Nanobody against thioredoxin-dependent peroxiredoxin: what each mutation did at the interface

Asp17 is the residue to look at first on this target, a thioredoxin-dependent peroxiredoxin, one of the enzymes that break down peroxides. It sits in a loop beside Asp18 and Asp19, giving one side of the site a strong negative charge. Asp62 and Glu59 add more acid nearby, while Lys84 and Lys86 make another edge positive. Between them lie greasy patches around Ile80 and Ile55. The binder is a nanobody that reaches this surface with all three of its variable loops (CDRs). Structures and effects alike were computed from modelled interfaces; nothing was tested at the bench.

Target sequence: MIEVGKKAPALTLVNQDDDKVKLSDYAGKWVVLYFYPKDDTPGCTIEACEFSEGIKDLEKLDAIVLGCSPDDAESHRKFIAKHKLKVDLLSDPSHKVMEKYGAWGEKNMYGKIKEGVIRSTVIIDPAGKVAHHWKKVGAKGHAEKVKAKLAALREG

Starting nanobody, the first incumbent: DVQLVESGGGSVQAGGSLRLSCAASGKTFLIQVMGWFRQAPGKEREGVAAGKTGNGKTYYADSVKGRFTVSLDNAENTVYLQMNSLKPEDTALYYCAAKTFAPLLRFGPDDFFYWGQGTQVTVSS

Predicted structure:
Amino acid sequence: MIEVGKKAPALTLVNQDDDKVKLSDYAGKWVVLYFYPKDDTPGCTIEACEFSEGIKDLEKLDAIVLGCSPDDAESHRKFIAKHKLKVDLLSDPSHKVMEKYGAWGEKNMYGKIKEGVIRSTVIIDPAGKVAHHWKKVGAKGHAEKVKAKLAALREG
Amino acid sequence: DVQLVESGGGSVQAGGSLRLSCAASGKTFLIQVMGWFRQAPGKEREGVAAGKTGNGKTYYADSVKGRFTVSLDNAENTVYLQMNSLKPEDTALYYCAAKTFAPLLRFGPDDFFYWGQGTQVTVSS
């Protein structure tokens, strides 16, 4: 499980361009890593679009944005193209990385308990340590909360 | 605060070669893609070639495939464009550009935040 002040769990996942991405590739940068259930659904689209709209502000804070879902790279490419997204999207079809990050678990889906993605976000500092963790969030307005928190973390 | 400076433009006869260079300075650690656009008089700026700083993966416009090669020197924060078998249609102002996110699915200027001033390439018949 994730703990603030500890090293973030390692990850190696494929992105939308079929590139293998490691978390260590981003050493020296702030990383916003968010987890979402499924490409091109209403909430997930709002979240991705709001991060894309704010990407210049996050860049000014020396941060990059990675999204992660169980969808494959082809789905991610279509999602990015359709909405002109400005974020990298990672594929975790086995949900093993999501489990390490606390982004997979039981959900109440219309009265039934099922496992699935828990919408959540981690900020990882330039040394690779967890700086903040939203264990469960709603989509609308979340990117602004992340930007505000990142700005505060950089001041501290 | 990334600055891009191009060099290597000039005039050449059709069939000739030129090599463009673009050096990046400032907050270069955030750059994930560097590449080249061009704009001929009366035409829209179009993507030519680009490369990813992390793994060297490249993208080329169909009109330049097999003739142009993009390469990156990460130690010098420099992108190159080797242009061979030049045609009069390649005549344009060539711009270096950079962006801080990875996708190369669509190679349009709206995704690039940092631009050089441009270097002229003129190919005579």

Residues are numbered sequentially along each chain as shown, not by an antibody scheme.

Mutant 1 carried L105D. In the incumbent, the binder's Leu105, in CDR3, packed against the target's Arg77 and Ile80, both on a helix. Predicted binding was much weaker, so the incumbent stayed. The new Asp105 lay close to the target's Asp17, and the packing was gone. A likely reason is that a greasy contact had been traded for repulsion between two negative charges.

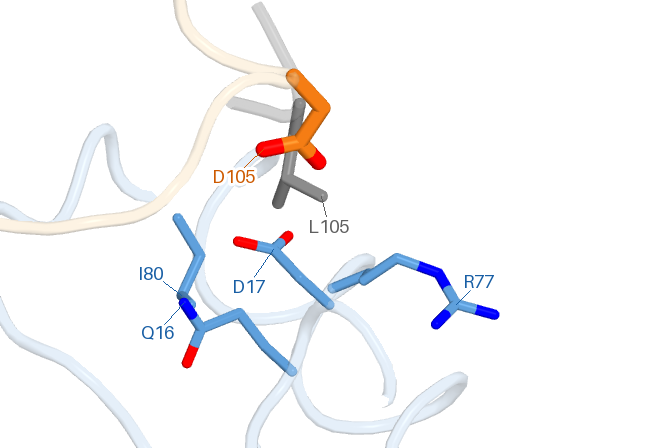
L105D, with the old side chain in gray, the new one in orange and the target's Gln16, Asp17, Arg77 and Ile80 in blue. Only one of the repeated predictions is pictured each time, with dashes for its possible hydrogen bonds; the text follows the consensus of the predictions, so the two can differ.

Mutant 2 carried N55T. The binder's Asn55, in CDR2, hydrogen-bonded to the target's Asp19. By the model, this mutant was less likely to bind, and the incumbent was kept. Thr55 still touched Asp19, but only by packing. The lost hydrogen bond probably mattered, since a charged aspartate gains little from plain contact.

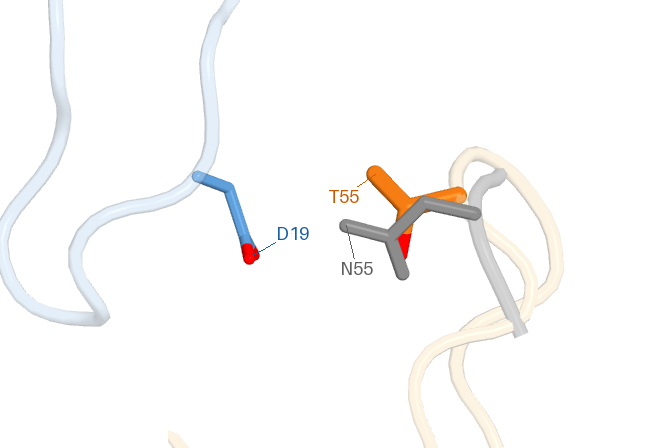
N55T beside the target's Asp19.

Mutant 3 carried K57M. The binder's Lys57, also in CDR2, formed a salt bridge with the target's Asp19, and its side chain hydrogen-bonded to the backbone of Asp17. Predicted binding was greatly reduced and the mutation was dropped. The model gave no reliable placement for Met57. Methionine is long like lysine but uncharged, so the missing positive charge is the likely culprit.

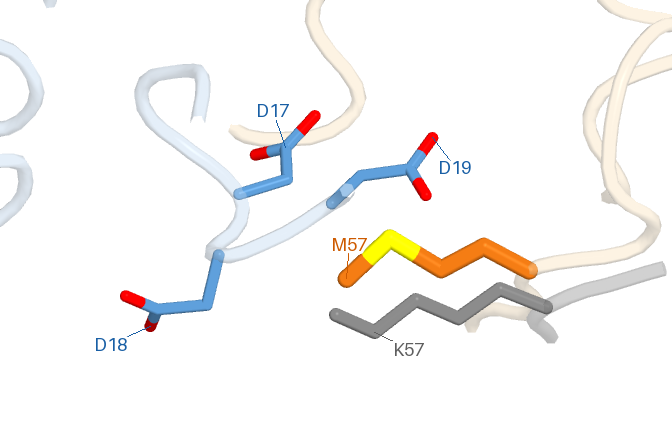
K57M near the target's Asp17, Asp18 and Asp19.

Mutant 4 carried K57P, at the same CDR2 position and against the same Lys57 contacts with Asp17 and Asp19. Here too the model was far less likely to bind, and the incumbent held. Pro57 could not be placed with confidence. It also lacks the positive charge, though proline's stiffness may have disturbed the loop as well, and this mutant cannot separate the two.

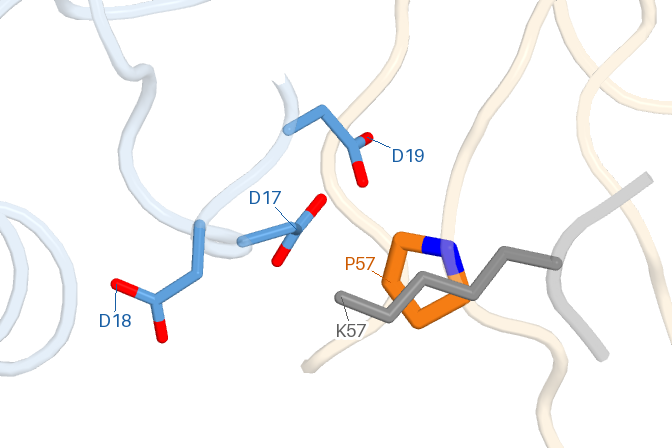
K57P near the target's Asp17, Asp18 and Asp19.

Mutant 5 carried F101H. The binder's Phe101, in CDR3, lay against the target's Lys86, a loop residue. Predicted binding was much weaker, and Phe101 was retained. The position of His101 was uncertain in the model, so any reason is tentative. Histidine keeps an aromatic ring, but a smaller and more polar one, which may have suited this spot less well.

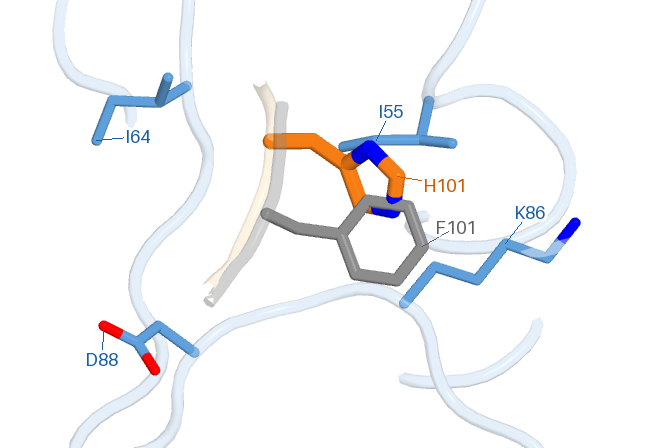
F101H, with the target's Ile55, Ile64, Lys86 and Asp88 drawn.

Mutant 6 carried A102P. The contact of the binder's Ala102, in CDR3, came from its backbone, which hydrogen-bonded to the target's Asp88 on a strand. The change left predicted binding strongly reduced, and the incumbent stood. Pro102 had no dependable placement. Proline's backbone is stiffer and less able to hydrogen-bond than alanine's, which probably put that contact at risk.

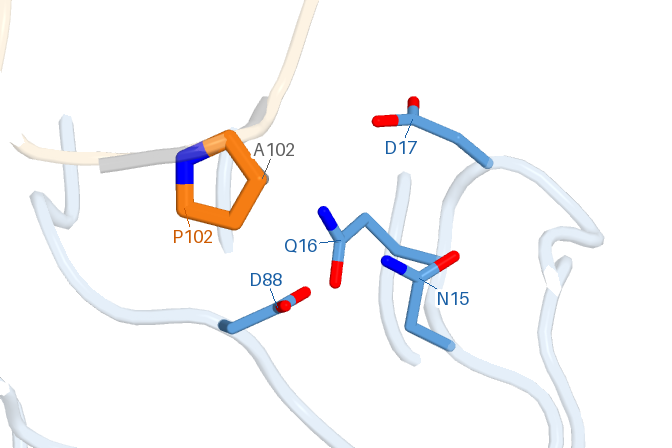
A102P, shown with the target's Asn15, Gln16, Asp17 and Asp88.

Mutant 7 carried L105K, returning to the Leu105 that packed on the target's Arg77 and Ile80. The model rated it less likely to bind, by a clear margin, and Leu105 stayed. Lys105 held no lasting contact with the target. Elsewhere, the binder's Phe113 gained packing on Glu59 while its Leu30 lost packing on Lys29. The likely reason is the loss of greasy contact at position 105.

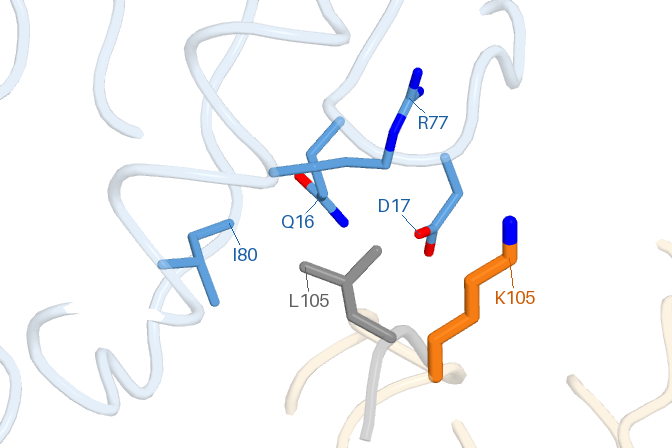
L105K, with the target's Gln16, Asp17, Arg77 and Ile80.

Mutant 8 carried F29Y. The binder's Phe29, in CDR1, packed on the target's Lys29 and Asp62, and its backbone hydrogen-bonded to Lys29. Predicted binding was far weaker, so the mutation was not kept. Yet Tyr29 preserved the backbone bond and added a hydrogen bond to Asp62, while the binder's Phe113 gained packing on Lys86. The earlier packing by residue 29 was no longer seen, but the contacts do not really explain so large a drop.

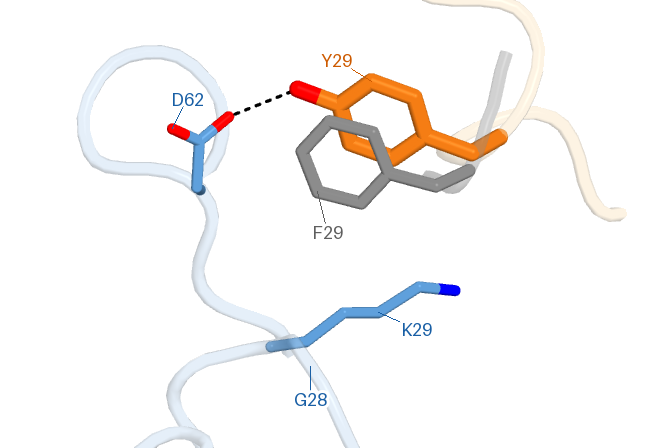
F29Y beside the target's Gly28, Lys29 and Asp62.

Mutant 9 carried R106L. The binder's Arg106, in CDR3, made only slight contact with the target's Lys84. Predicted binding was improved, and R106L became part of the new incumbent. Leu106 packed on Ile80 and Lys84. Nearby, the backbone of Leu104 hydrogen-bonded to Asp17, Leu105 reached Ala81 and Phe113 reached Lys86. Replacing a positive side chain beside a lysine with a greasy one that could also use Ile80 probably helped.

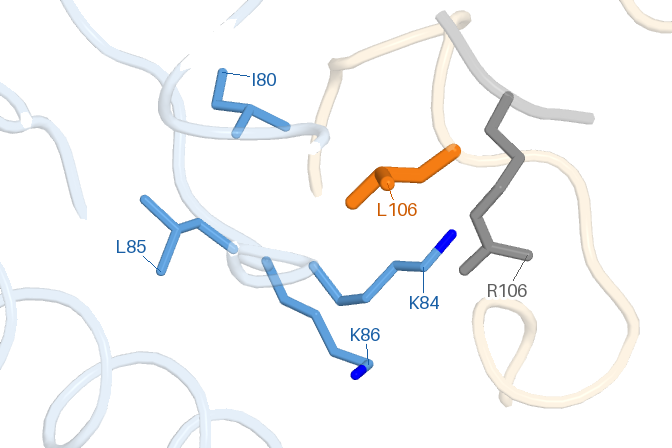
R106L, with the target's Ile80, Lys84, Leu85 and Lys86.

Mutant 10 added P103N to the R106L incumbent. The binder's Pro103, in CDR3, had packed on the target's Gln16, Ile80 and Val87. The model was again more likely to bind, and the incumbent now held both mutations. Asn103 kept the packing on Gln16 and Ile80. Its side chain hydrogen-bonded to the backbones of Leu85 and Val87, and its own backbone to Asp88. Leu106 also gained packing on Leu85 and Lys86, and the backbone of Asp110 a hydrogen bond to Lys86. Asparagine's polar side chain, able to hydrogen-bond where proline's cannot, is the likely reason.

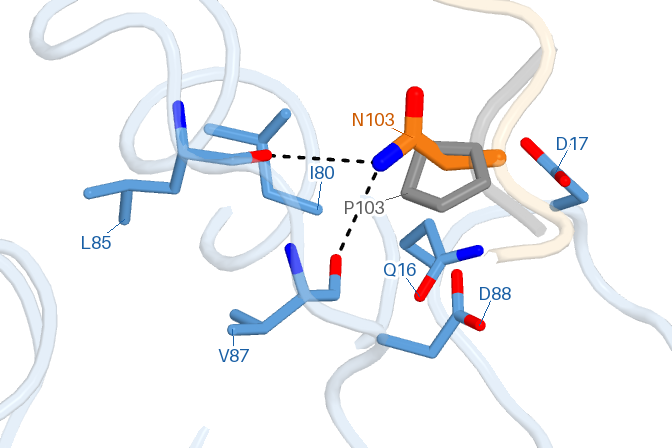
P103N, with the target's Gln16, Asp17, Ile80, Leu85, Val87 and Asp88.

Mutant 11 carried T100S. The binder's Thr100, in CDR3, packed on the target's Glu59, a helix residue. Predicted binding was essentially unchanged, so the incumbent was left alone. Ser100 packed on Glu59 as well. Serine is slightly smaller but keeps the hydroxyl, so a near-neutral result seems reasonable.

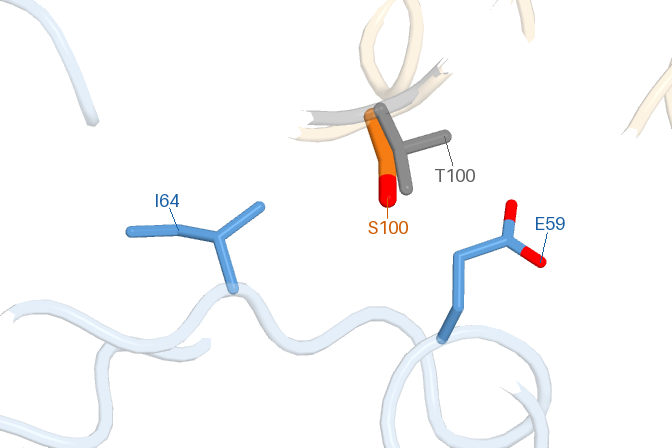
T100S, with the target's Glu59 and Ile64.

Mutant 12 carried K27L. The binder's Lys27, in CDR1, formed a salt bridge with the target's Asp62, a loop residue. Predicted binding was weaker, and Lys27 was kept. Leu27 had little more than a glancing contact with Asp62. An uncharged, greasy side chain cannot replace a salt bridge to an acid, which probably accounts for the loss.

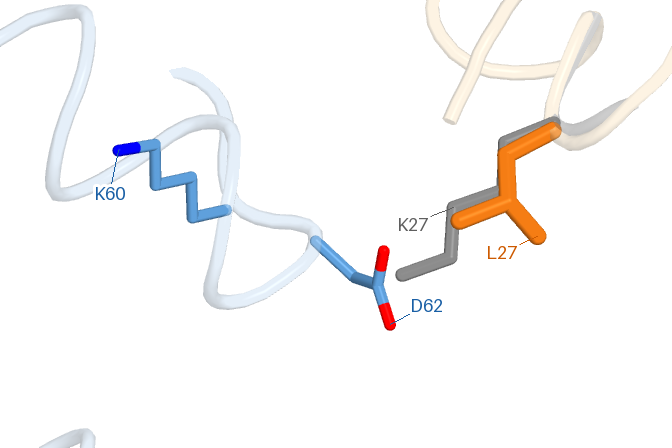
K27L beside the target's Lys60 and Asp62.

Mutant 13 carried F101D, again at the Phe101 that packed on the target's Lys86. This reduced predicted binding, and the incumbent survived. Asp101 still packed on Lys86, but it sat near the like-charged Asp88. Asn103 lost its hydrogen bonds to Leu85, Val87 and Asp88, although Lys27 gained one to the backbone of Lys60 and Gln32 one to Asp88. Repulsion from Asp88 may have outweighed any attraction to Lys86.

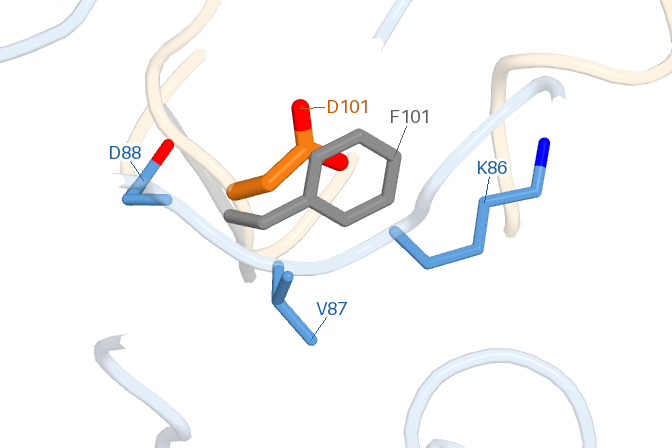
F101D near the target's Lys86, Val87 and Asp88.

Mutant 14 carried K52E. The binder's Lys52, in CDR2, made salt bridges with the target's Asp17 and Asp19 and packed on Asp17. By the model, binding was far less likely, and Lys52 remained. Glu52 ended up close to the same two aspartates. Attraction had most likely become repulsion.

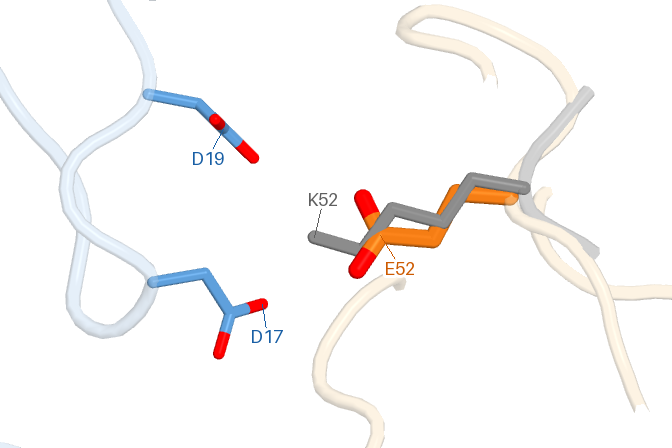
K52E facing the target's Asp17 and Asp19.

Mutant 15 carried L106W, at the position changed earlier by R106L. Leu106 was packing on the target's Ile80, Lys84, Leu85 and Lys86. Predicted binding fell, and the leucine stayed. Trp106 packed only on Lys84. Lys52 lost its packing on Asp17, and Asn103 its hydrogen bond to the backbone of Leu85. Tryptophan is also greasy, so its bulk is the likelier problem.

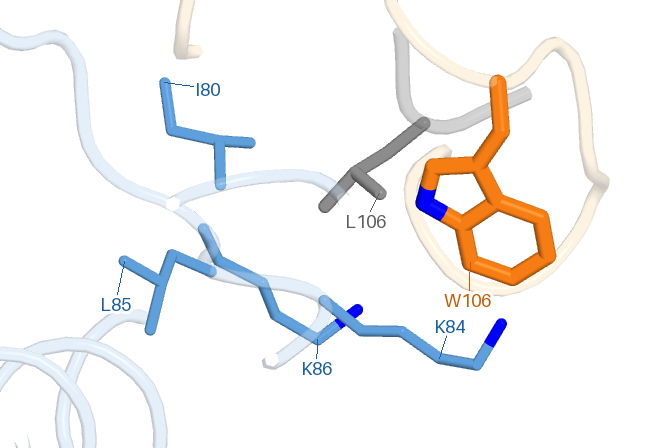
L106W, with the target's Ile80, Lys84, Leu85 and Lys86.

Mutant 16 carried L105M, at the Leu105 that packed on the target's Arg77 and Ile80. Predicted binding came out about level, and the incumbent was not replaced. Met105 packed on the same two residues. Both side chains are greasy and similar in size, which fits the result.

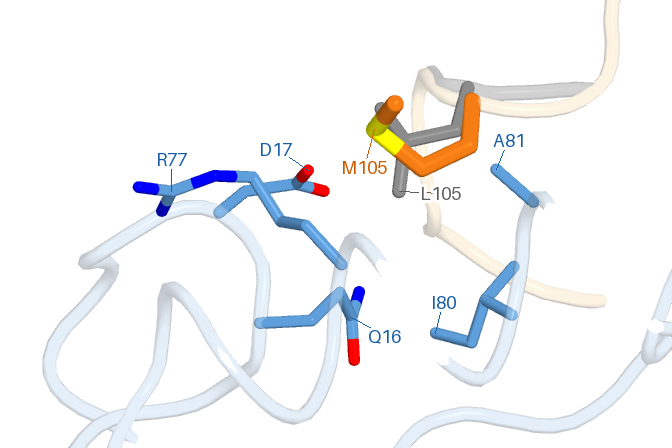
L105M, with the target's Gln16, Asp17, Arg77, Ile80 and Ala81.

Mutant 17 carried F101H once more, now in the background holding Leu106 and Asn103. Phe101 still packed on the target's Lys86. Predicted binding was reduced, and Phe101 was kept. This time His101 was placed, packing on Lys86, and Asp111 gained a salt bridge with that lysine. However, Asn103 lost its hydrogen bonds to the backbones of Leu85 and Val87, and Leu106 its packing on Leu85. Histidine's smaller, more polar ring again seems the poorer fit.

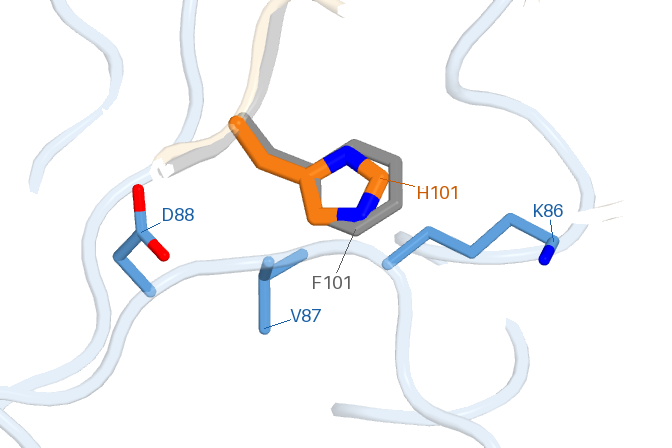
F101H in the later background, with the target's Lys86, Val87 and Asp88.

Mutant 18 carried K99R. The binder's Lys99, in CDR3, had no lasting contact with the target. Predicted binding was stronger, and K99R joined the incumbent. Arg99 made no steady contact either, and both side chains are positive. The one recorded gain was packing of Leu104 on Asp17, so the contacts leave the improvement largely unexplained.

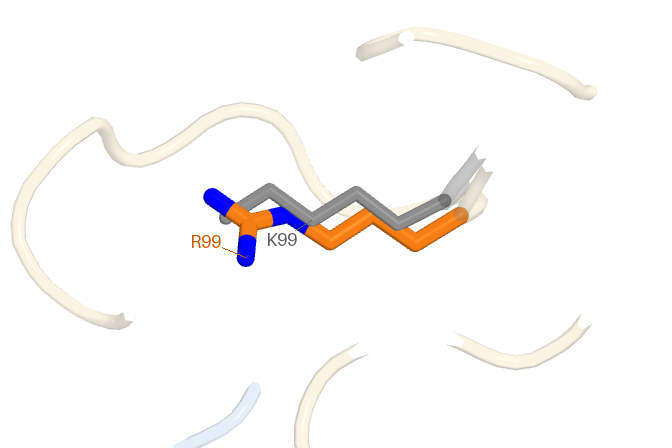
K99R, with no target residue close enough to be drawn.

The overall best design was therefore the starting nanobody with R106L, P103N and K99R, and its predicted binding was much stronger than the start's.

Final nanobody: DVQLVESGGGSVQAGGSLRLSCAASGKTFLIQVMGWFRQAPGKEREGVAAGKTGNGKTYYADSVKGRFTVSLDNAENTVYLQMNSLKPEDTALYYCAARTFANLLLFGPDDFFYWGQGTQVTVSS

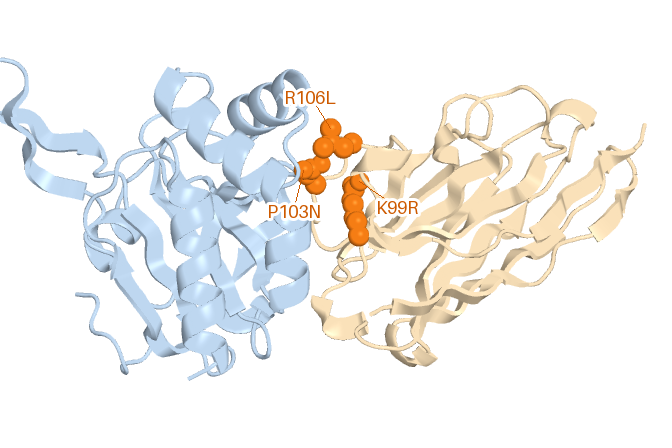
The whole final complex, with the target in pale blue, the binder in pale orange and the side chains that differ from the start as orange spheres.

What does this target want from a binder? Against the acids, the predictions favored positive charge: Lys52 and Lys57 facing Asp17 and Asp19, and Lys27 facing Asp62. Removing or reversing those charges was predicted to hurt. Asn55 was favored over threonine for its hydrogen bond to Asp19.

Around Ile80, they favored medium-sized greasy side chains. Leucine or methionine served at 105, where either charge did worse, and leucine at 106 beat both arginine and tryptophan. At 103, asparagine was favored for reaching the backbones of Leu85 and Val87.

Phenylalanine was preferred at 101 over histidine and aspartate, and at 29 over tyrosine, though the second case lacks a clear explanation. Position 102 is best kept free of proline, and position 100 tolerated serine. Arginine at 99 was favored for reasons the contacts do not show. Above all, the predictions advise against placing negative charge near Asp17, Asp19 or Asp88.